The target is the exodeoxyribonuclease 7 small subunit from the Terrabacteria group.

Target sequence: MENKNFEQLLNELAKIVKDLESGNLSLEESVNKYKEGISLSIECKKRLEQAREVVVTKMTETSEEKFN

Starting minibinder sequence: SVFPANFDQMSPELQKYYIIKDMIDKLERELNRQLGKDIKKLLEAVKRGDTDELTPDGIEAIKDYLRDFIKNPDSSPEGVKDAKELMKELDKL

Backbone model:
Amino acid sequence: MENKNFEQLLNELAKIVKDLESGNLSLEESVNKYKEGISLSIECKKRLEQAREVVVTKMTETSEEKFN
Amino acid sequence: SVFPANFDQMSPELQKYYIIKDMIDKLERELNRQLGKDIKKLLEAVKRGDTDELTPDGIEAIKDYLRDFIKNPDSSPEGVKDAKELMKELDKL
């Protein structure tokens, strides 16, 4: 996960959900996919929130500049 | 719509944030839905005694997974209840 960019993590999460929906996995495979899906979801949410904080900071700085 | 009312007036960067957020939320909801269905199906099968396909290694893998699911603060209360009950039933085997 540390070496993957955000788009790769999103694609992997989407693929895990699709694989589980297929119903073609063994019980052990399904458990491992669920574990991986939870870990990816947590990392995706973490990175998205970090990106949101940067965007919100930029909007605040831009508004302050306008009022100068 | 699933986006804020002022979405069309947002910067492209903020629009991208909400689009990605919606996609992650949808994937997470579907993942959680599949988790809940599988936990409930297995619980019902174990209660019926339909356990012939469970190997000792498979049971231990399921127990490890259930422990992580129960500890996860994002797991739904209903799912946690089913997971705890399933853990209890698996311990009887």
């Amino acid at each position: 996960m540390e070496n993957k960019n955000f788009e790769q993590l999103l694609n992997e999460l989407a693929k895990i959900v699709k694989d589980l929906e297929s119903g073609n996995l063994s019980l052990e495979e399904s458990v491992n996919k669920y574990k991986e899906g939870i870990s990816l979801s947590i990392e995706c949410k973490k990175r998205l929130e970090q990106a949101r904080e940067v965007v919100v900071t930029k909007m605040t700085e831009t508004s302050e500049e306008k009022f100068n | 719509s699933v986006f804020p009312a002022n979405f069309d007036q947002m910067s492209p960067e903020l629009q991208k944030y909400y689009i990605i957020k919606d996609m992650i939320d949808k994937l997470e909801r579907e993942l959680n839905r599949q988790l809940g269905k599988d936990i409930k199906k297995l619980l019902e099968a174990v209660k019926r005694g339909d356990t012939d396909e469970l190997t000792p290694d498979g049971i231990e893998a399921i127990k490890d997974y259930l422990r992580d699911f129960i500890k996860n603060p994002d797991s739904s209360p209903e799912g946690v209840k089913d997971a705890k009950e399933l853990m209890k039933e698996l311990d009887k085997l």

All structures and binding outcomes described here are computational predictions, not laboratory measurements.

## Variant 1: K21F and Q34Y

In the starting binder, Lys21 rests against target Leu48 and Gln34 against target Glu21. As a result of K21F and Q34Y, predicted affinity is lost. No reliable binding arrangement emerges. The aromatic rings may be too bulky, although their effects cannot be separated here. The starting design is retained.

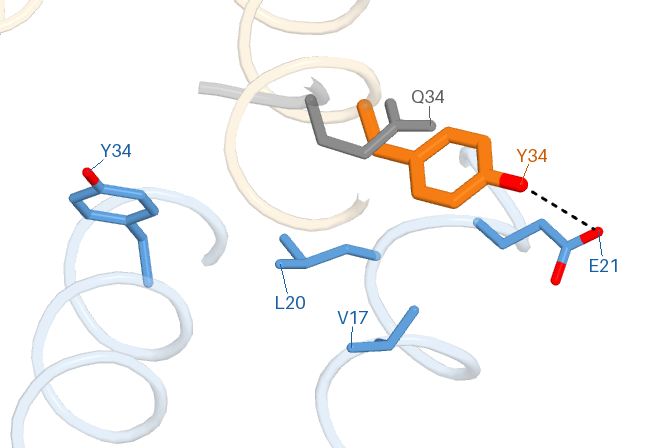
Q34Y near target Val17, Leu20, Glu21 and Tyr34, with the old side chain gray, the new one orange and target residues blue. Each close-up shows one of several predicted models, with close polar atoms joined by dashes; the text goes by what most predictions agree on, which may be fewer bonds.

## Variant 2: V2S

Binder Val2 lies in a loop and has no consistent contact with the target. The model says V2S leaves the interface about as strong as before. Ser2 also stays unengaged, which probably explains the indifference, though binder Tyr65 loses contact with target Lys35. The mutation is not kept.

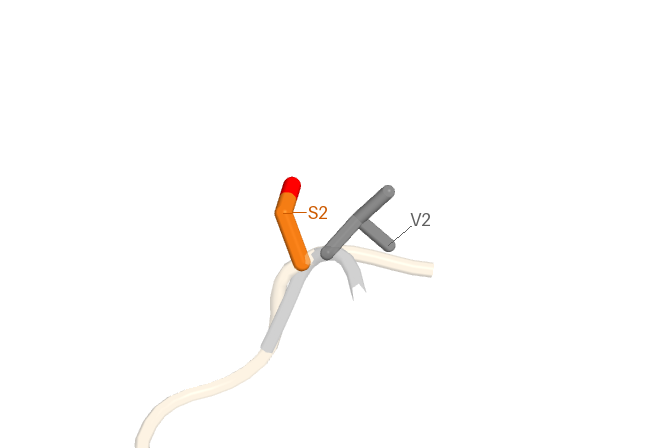
V2S, with no target residue near enough to draw.

## Variant 3: L27I and E28S

On the binder's first helix, Leu27 contacts target Leu13, Ala14 and Val17, while binder Glu28 forms a salt bridge with target Lys45. According to the prediction, the L27I/E28S variant binds far worse than the best design so far. Its placement is uncertain. Altered hydrophobic shape, loss of the charge pair or both could be responsible.

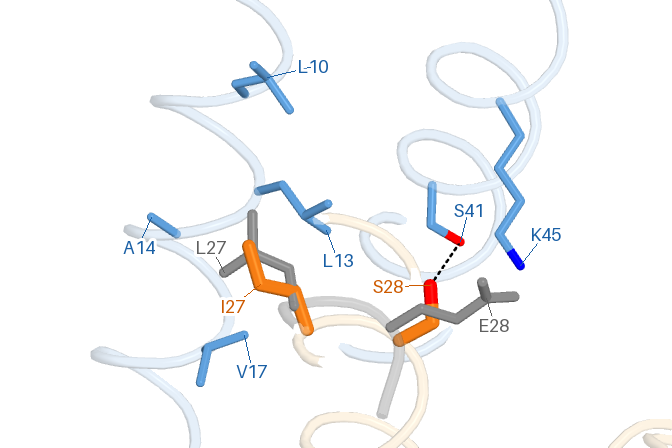
L27I and E28S with target Leu13, Ala14, Val17, Ser41 and Lys45.

## Variant 4: L31W and L35Y

Binder Leu31 sits among target Val17, Tyr34, Gly37 and Ile38, and binder Leu35 touches the same tyrosine. Per the model, binding after L31W and L35Y drops sharply. No well-defined complex forms, suggesting that at least one of the larger side chains does not fit.

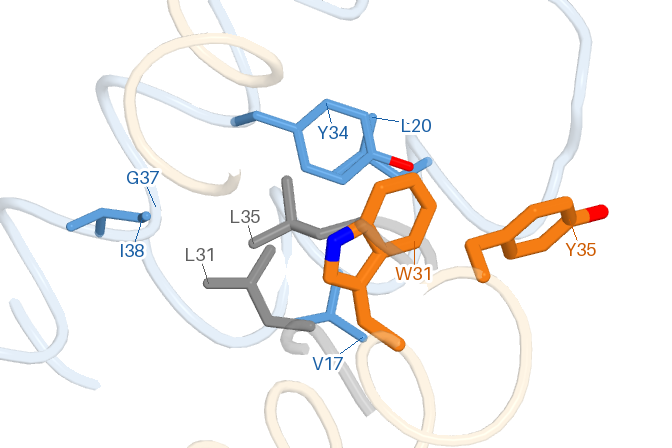
L31W and L35Y superimposed on the earlier design's pose, with target Val17, Leu20, Tyr34, Gly37 and Ile38.

## Variant 5: D64E

Asp64, on the binder's second helix, makes no lasting target contact. With D64E, the binder is predicted to hold the target about as firmly. The longer glutamate reaches target Lys35 to form a salt bridge, but competition from water may offset its value. The mutation is not kept.

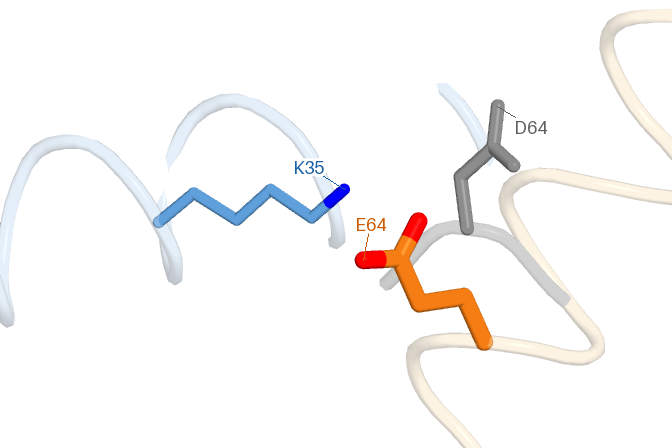
D64E beside target Lys35.

## Variant 6: L35Q

Leu35, on the binder's first helix, leans on target Tyr34. Bearing L35Q, the binder is expected to bind more strongly. Gln35 preserves that packing and adds a backbone hydrogen bond with the same target residue. This bond plausibly accounts for the gain, even though binder Tyr65 loses contact with target Lys35. L35Q is carried forward.

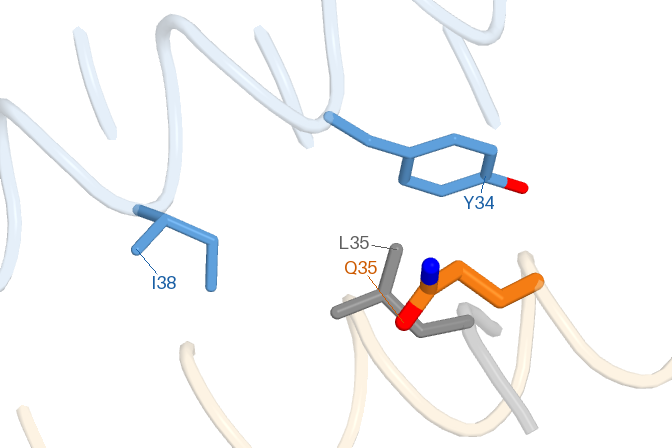
L35Q with target Tyr34 and Ile38.

## Variant 7: Q34Y

Binder Gln34 now touches target Leu20 and Glu21 and shares a backbone hydrogen bond with target Tyr34. As a result of Q34Y alone, much predicted affinity is lost. The binder cannot be placed reliably, perhaps because a rigid ring cannot reproduce the packing and hydrogen bonding of the flexible glutamine.

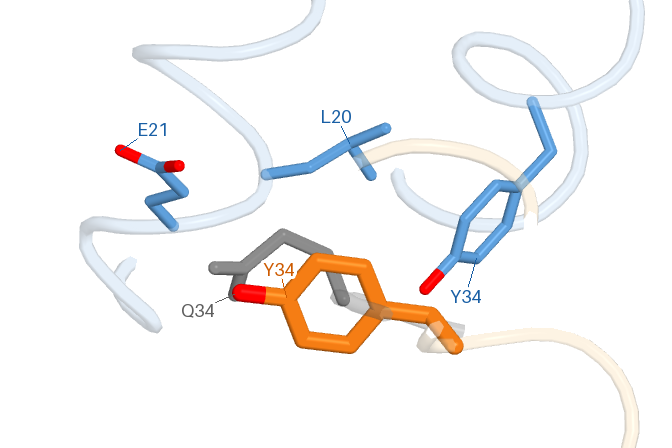
Q34Y with target Leu20, Glu21 and Tyr34.

## Variant 8: L31F

In the best design so far, Leu31 lies against target Tyr34 and Gly37. The model says L31F greatly weakens the interface. Phe31 additionally reaches target Val17, Leu20 and Ile38, but binder Leu27 and Glu30 both lose target Val17. The ring appears to gain contacts at its neighbors' expense.

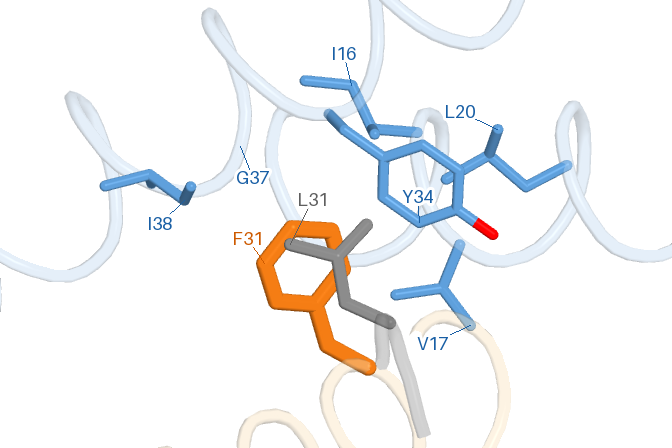
L31F among target Val17, Leu20, Tyr34, Gly37 and Ile38.

## Variant 9: L27F and L31W

Binder Leu27 covers target Leu13, Ala14 and Val17, and binder Leu31 meets target Tyr34 and Gly37. According to the prediction, the L27F/L31W variant binds far worse than the best design so far. No dependable pose results, consistent with overcrowding where the leucines fit.

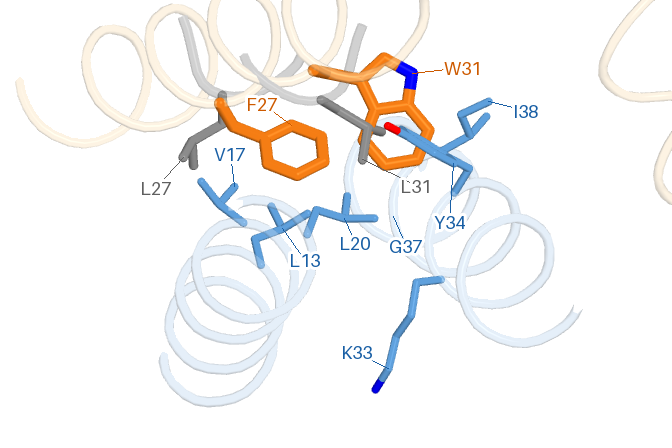
L27F and L31W with target Leu13, Val17, Leu20, Tyr34 and Gly37.

## Variant 10: D38S

Asp38, on the binder's first helix, hydrogen-bonds to target Tyr34. Per the model, binding after D38S moves neither clearly up nor down. Ser38 only grazes target Ser30, but binder Asn32 picks up a hydrogen bond to target Tyr34, possibly compensating. Asp38 is retained.

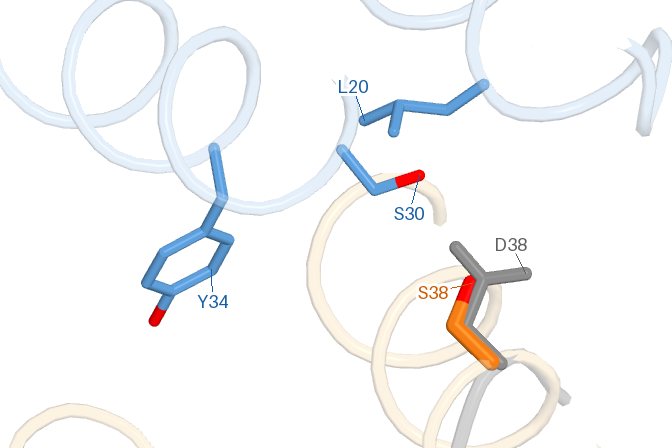
D38S with target Leu20, Ser30 and Tyr34.

## Variant 11: L27I

Binder Leu27, which spans target Leu13, Ala14 and Val17, now changes alone. With L27I, the modelled binder holds the target less firmly. Ile27 keeps only the contact with target Leu13. Isoleucine is the same size as leucine but branches nearer the backbone, which likely limits its reach across this patch.

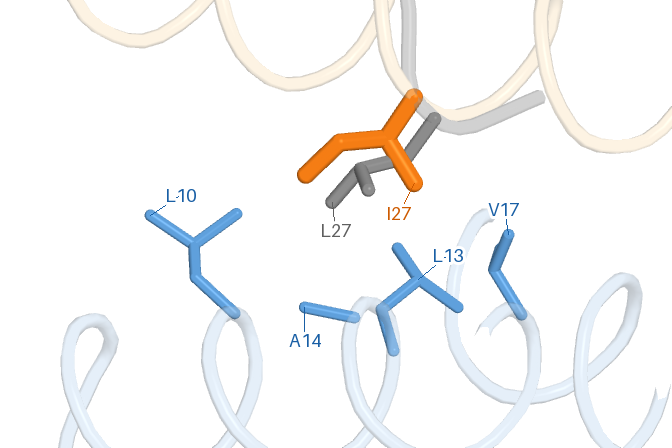
L27I with target Leu10, Leu13, Ala14 and Val17.

## Variant 12: Q35N

Binder Gln35 engages target Tyr34 through packing and a backbone hydrogen bond. Bearing Q35N, the binder is predicted to bind far less strongly. Its position on the target is unresolved. Asparagine keeps the amide but is one carbon shorter, so it may supply neither glutamine's reach nor leucine's hydrophobic packing.

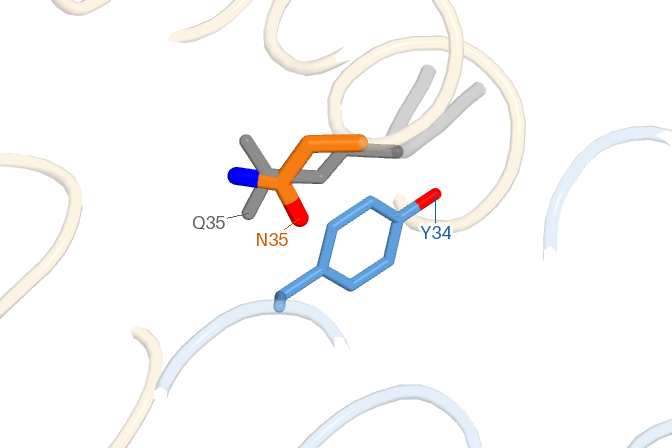
Q35N beside target Tyr34.

## Variant 13: I24F and D38L

Binder Ile24 contacts target Leu10, Cys44 and Lys45, while binder Asp38 hydrogen-bonds to target Tyr34. As a result of I24F and D38L, predicted affinity is neither appreciably gained nor lost. Phe24 adds target Leu13, Ser41 and Leu48, and binder Leu38 meets target Ser30 and Val31. Losses elsewhere, including the hydrogen bond between binder Glu28 and target Ser41, may cancel the extra packing. Neither mutation is kept.

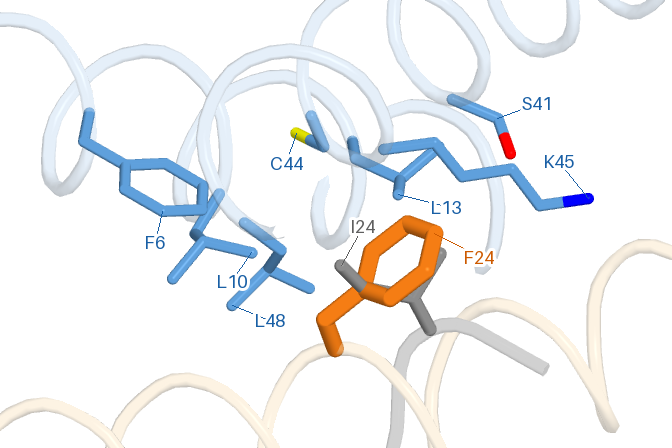
I24F among target Leu10, Leu13, Ser41, Cys44, Lys45 and Leu48.

## Variant 14: E13D and I24Q

Binder Glu13 touches target Val55, and binder Ile24 nestles against target Leu10, Cys44 and Lys45. The model says E13D and I24Q together severely weaken the interface. No convincing complex remains. Burying a polar amide in largely hydrophobic surroundings is a plausible cause, but the shorter Asp13 may contribute.

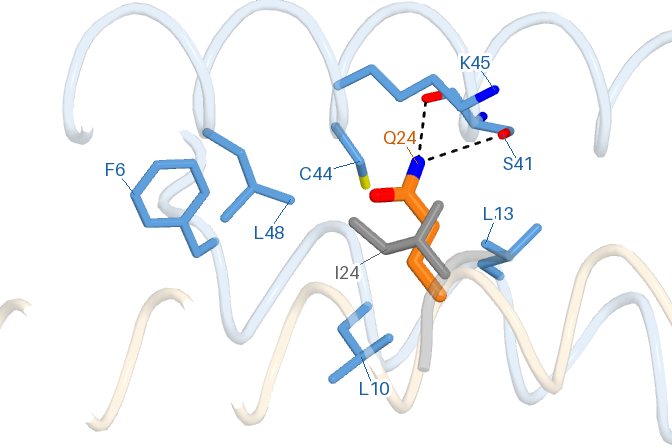
I24Q among target Phe6, Leu10, Cys44, Lys45 and Leu48.

## Variant 15: Y17E

Binder Tyr17 lies across target Leu48, Glu49 and Arg52, hydrogen-bonding to the glutamate. According to the prediction, the Y17E variant binds far worse than the best design so far. It has no settled pose. The mutation removes a broad packing surface and probably introduces repulsion from target Glu49.

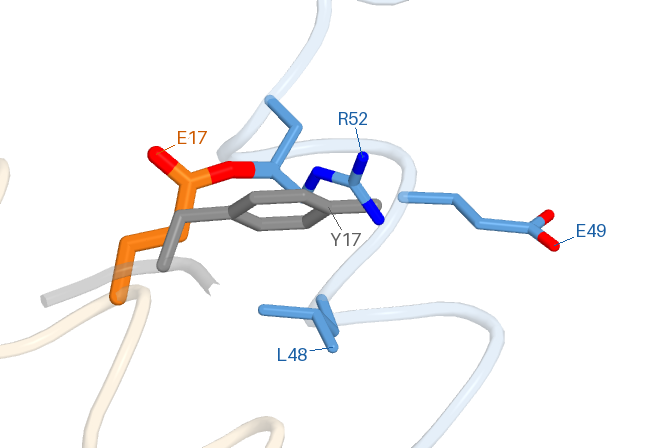
Y17E with target Leu48, Glu49 and Arg52.

## Variant 16: Y65L

Tyr65, on the binder's second helix, contacts target Val31 and Tyr34. Per the model, binding after Y65L moves sharply upward. Leu65 keeps both contacts and adds target Lys35. Binder Asp38, Leu54 and Ile62 gain packing against target Tyr34, Leu27 and Val31, respectively, while binder Leu27 and Glu30 lose target Val17. The smaller side chain may let this part of the binder settle closer. Y65L is carried forward with L35Q.

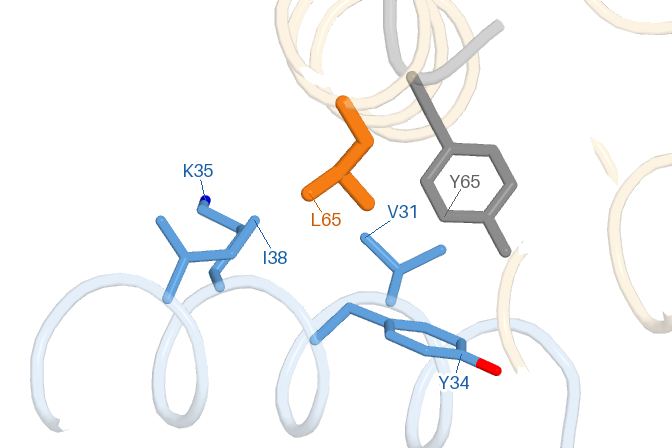
Y65L with target Val31, Tyr34, Lys35 and Ile38.

## Variant 17: L14F

In the best design so far, Leu14 on the first helix has no persistent target contact. With L14F, the binder is predicted to hold the target about as firmly. Phe14 reaches target Val55, Val56 and Met59, but binder Tyr17 loses its hydrogen bond to target Glu49 and binder Ile24 loses target Lys45, suggesting an even trade. Leu14 is retained.

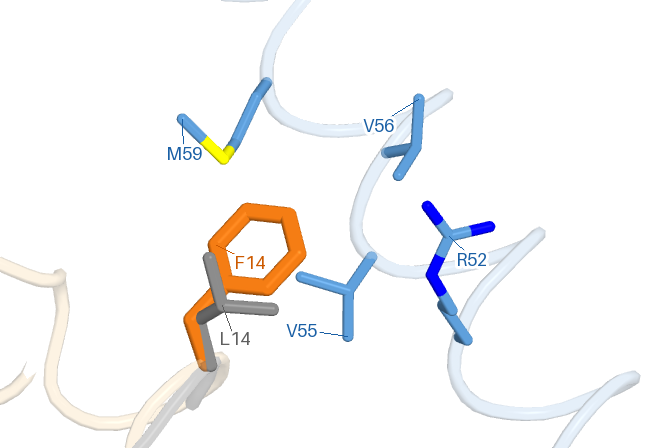
L14F with target Arg52, Val55, Val56 and Met59.

## Variant 18: I20D and E30R

Binder Ile20 touches target Phe6 and Leu48, while binder Glu30 sits near the like-charged target Glu21. Bearing I20D and E30R, the binder is expected to bind more strongly. Arg30 forms a salt bridge with target Glu21 and, along with binder Leu27, contacts target Val17. Binder Asp20 keeps only target Phe6. Turning repulsion into attraction is a plausible explanation, but neither mutation is tested alone. Both are carried forward.

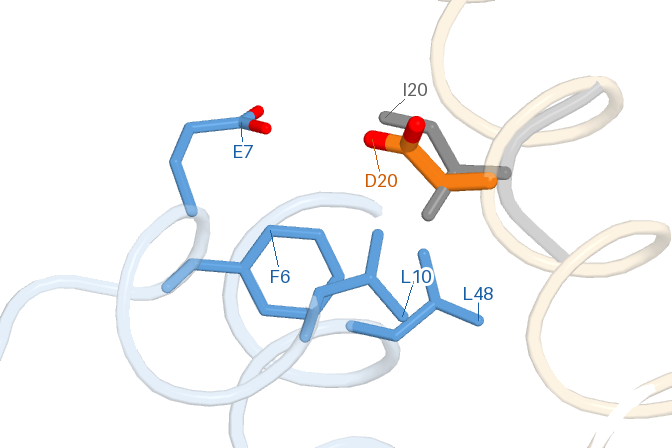
I20D with target Phe6, Glu7, Leu10 and Leu48.

## The best design overall

Variant 18 combines I20D, E30R, L35Q and Y65L, and is predicted to bind far better than the starting design, with a confidently modelled interface.

Final sequence: SVFPANFDQMSPELQKYYIDKDMIDKLERRLNRQQGKDIKKLLEAVKRGDTDELTPDGIEAIKDLLRDFIKNPDSSPEGVKDAKELMKELDKL

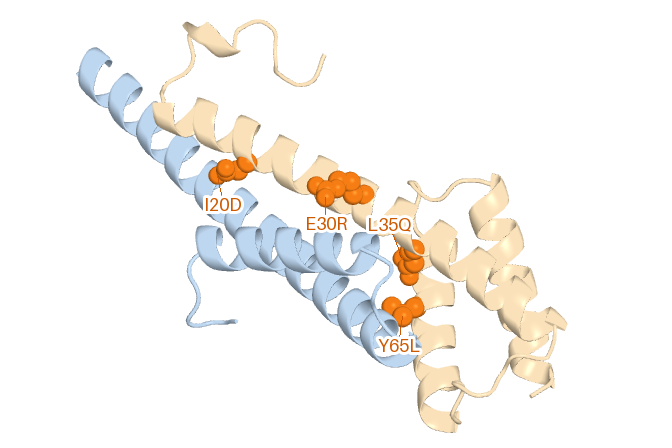
The final complex, with the target pale blue, the binder pale orange and side chains that differ from the start as orange spheres.

## What this target wants from a binder

The predictions favor a hydrophobic stripe along the binder's first helix: tyrosine at 17 against target Leu48 and Arg52, a nonpolar residue at 24, and leucines at 27 and 31 around target Val17. On the second helix, they strongly prefer leucine to tyrosine at 65, facing target Val31, Tyr34 and Lys35.

Polar groups border this packing. Glutamines at binder positions 34 and 35 hydrogen-bond with target Tyr34. The best design also pairs binder Glu28 with target Lys45 and binder Arg30 with target Glu21, although neither pair's contribution is isolated.

The predictions disfavor aromatic rings at binder positions 31 and 34, isoleucine at 27, asparagine at 35, glutamate at 17 and, less certainly, a polar residue at 24. Added contacts at 14, 24, 38 and 64 bring no clear predicted benefit, so a side chain's fit with its neighbors appears to matter more than how much of the target it touches.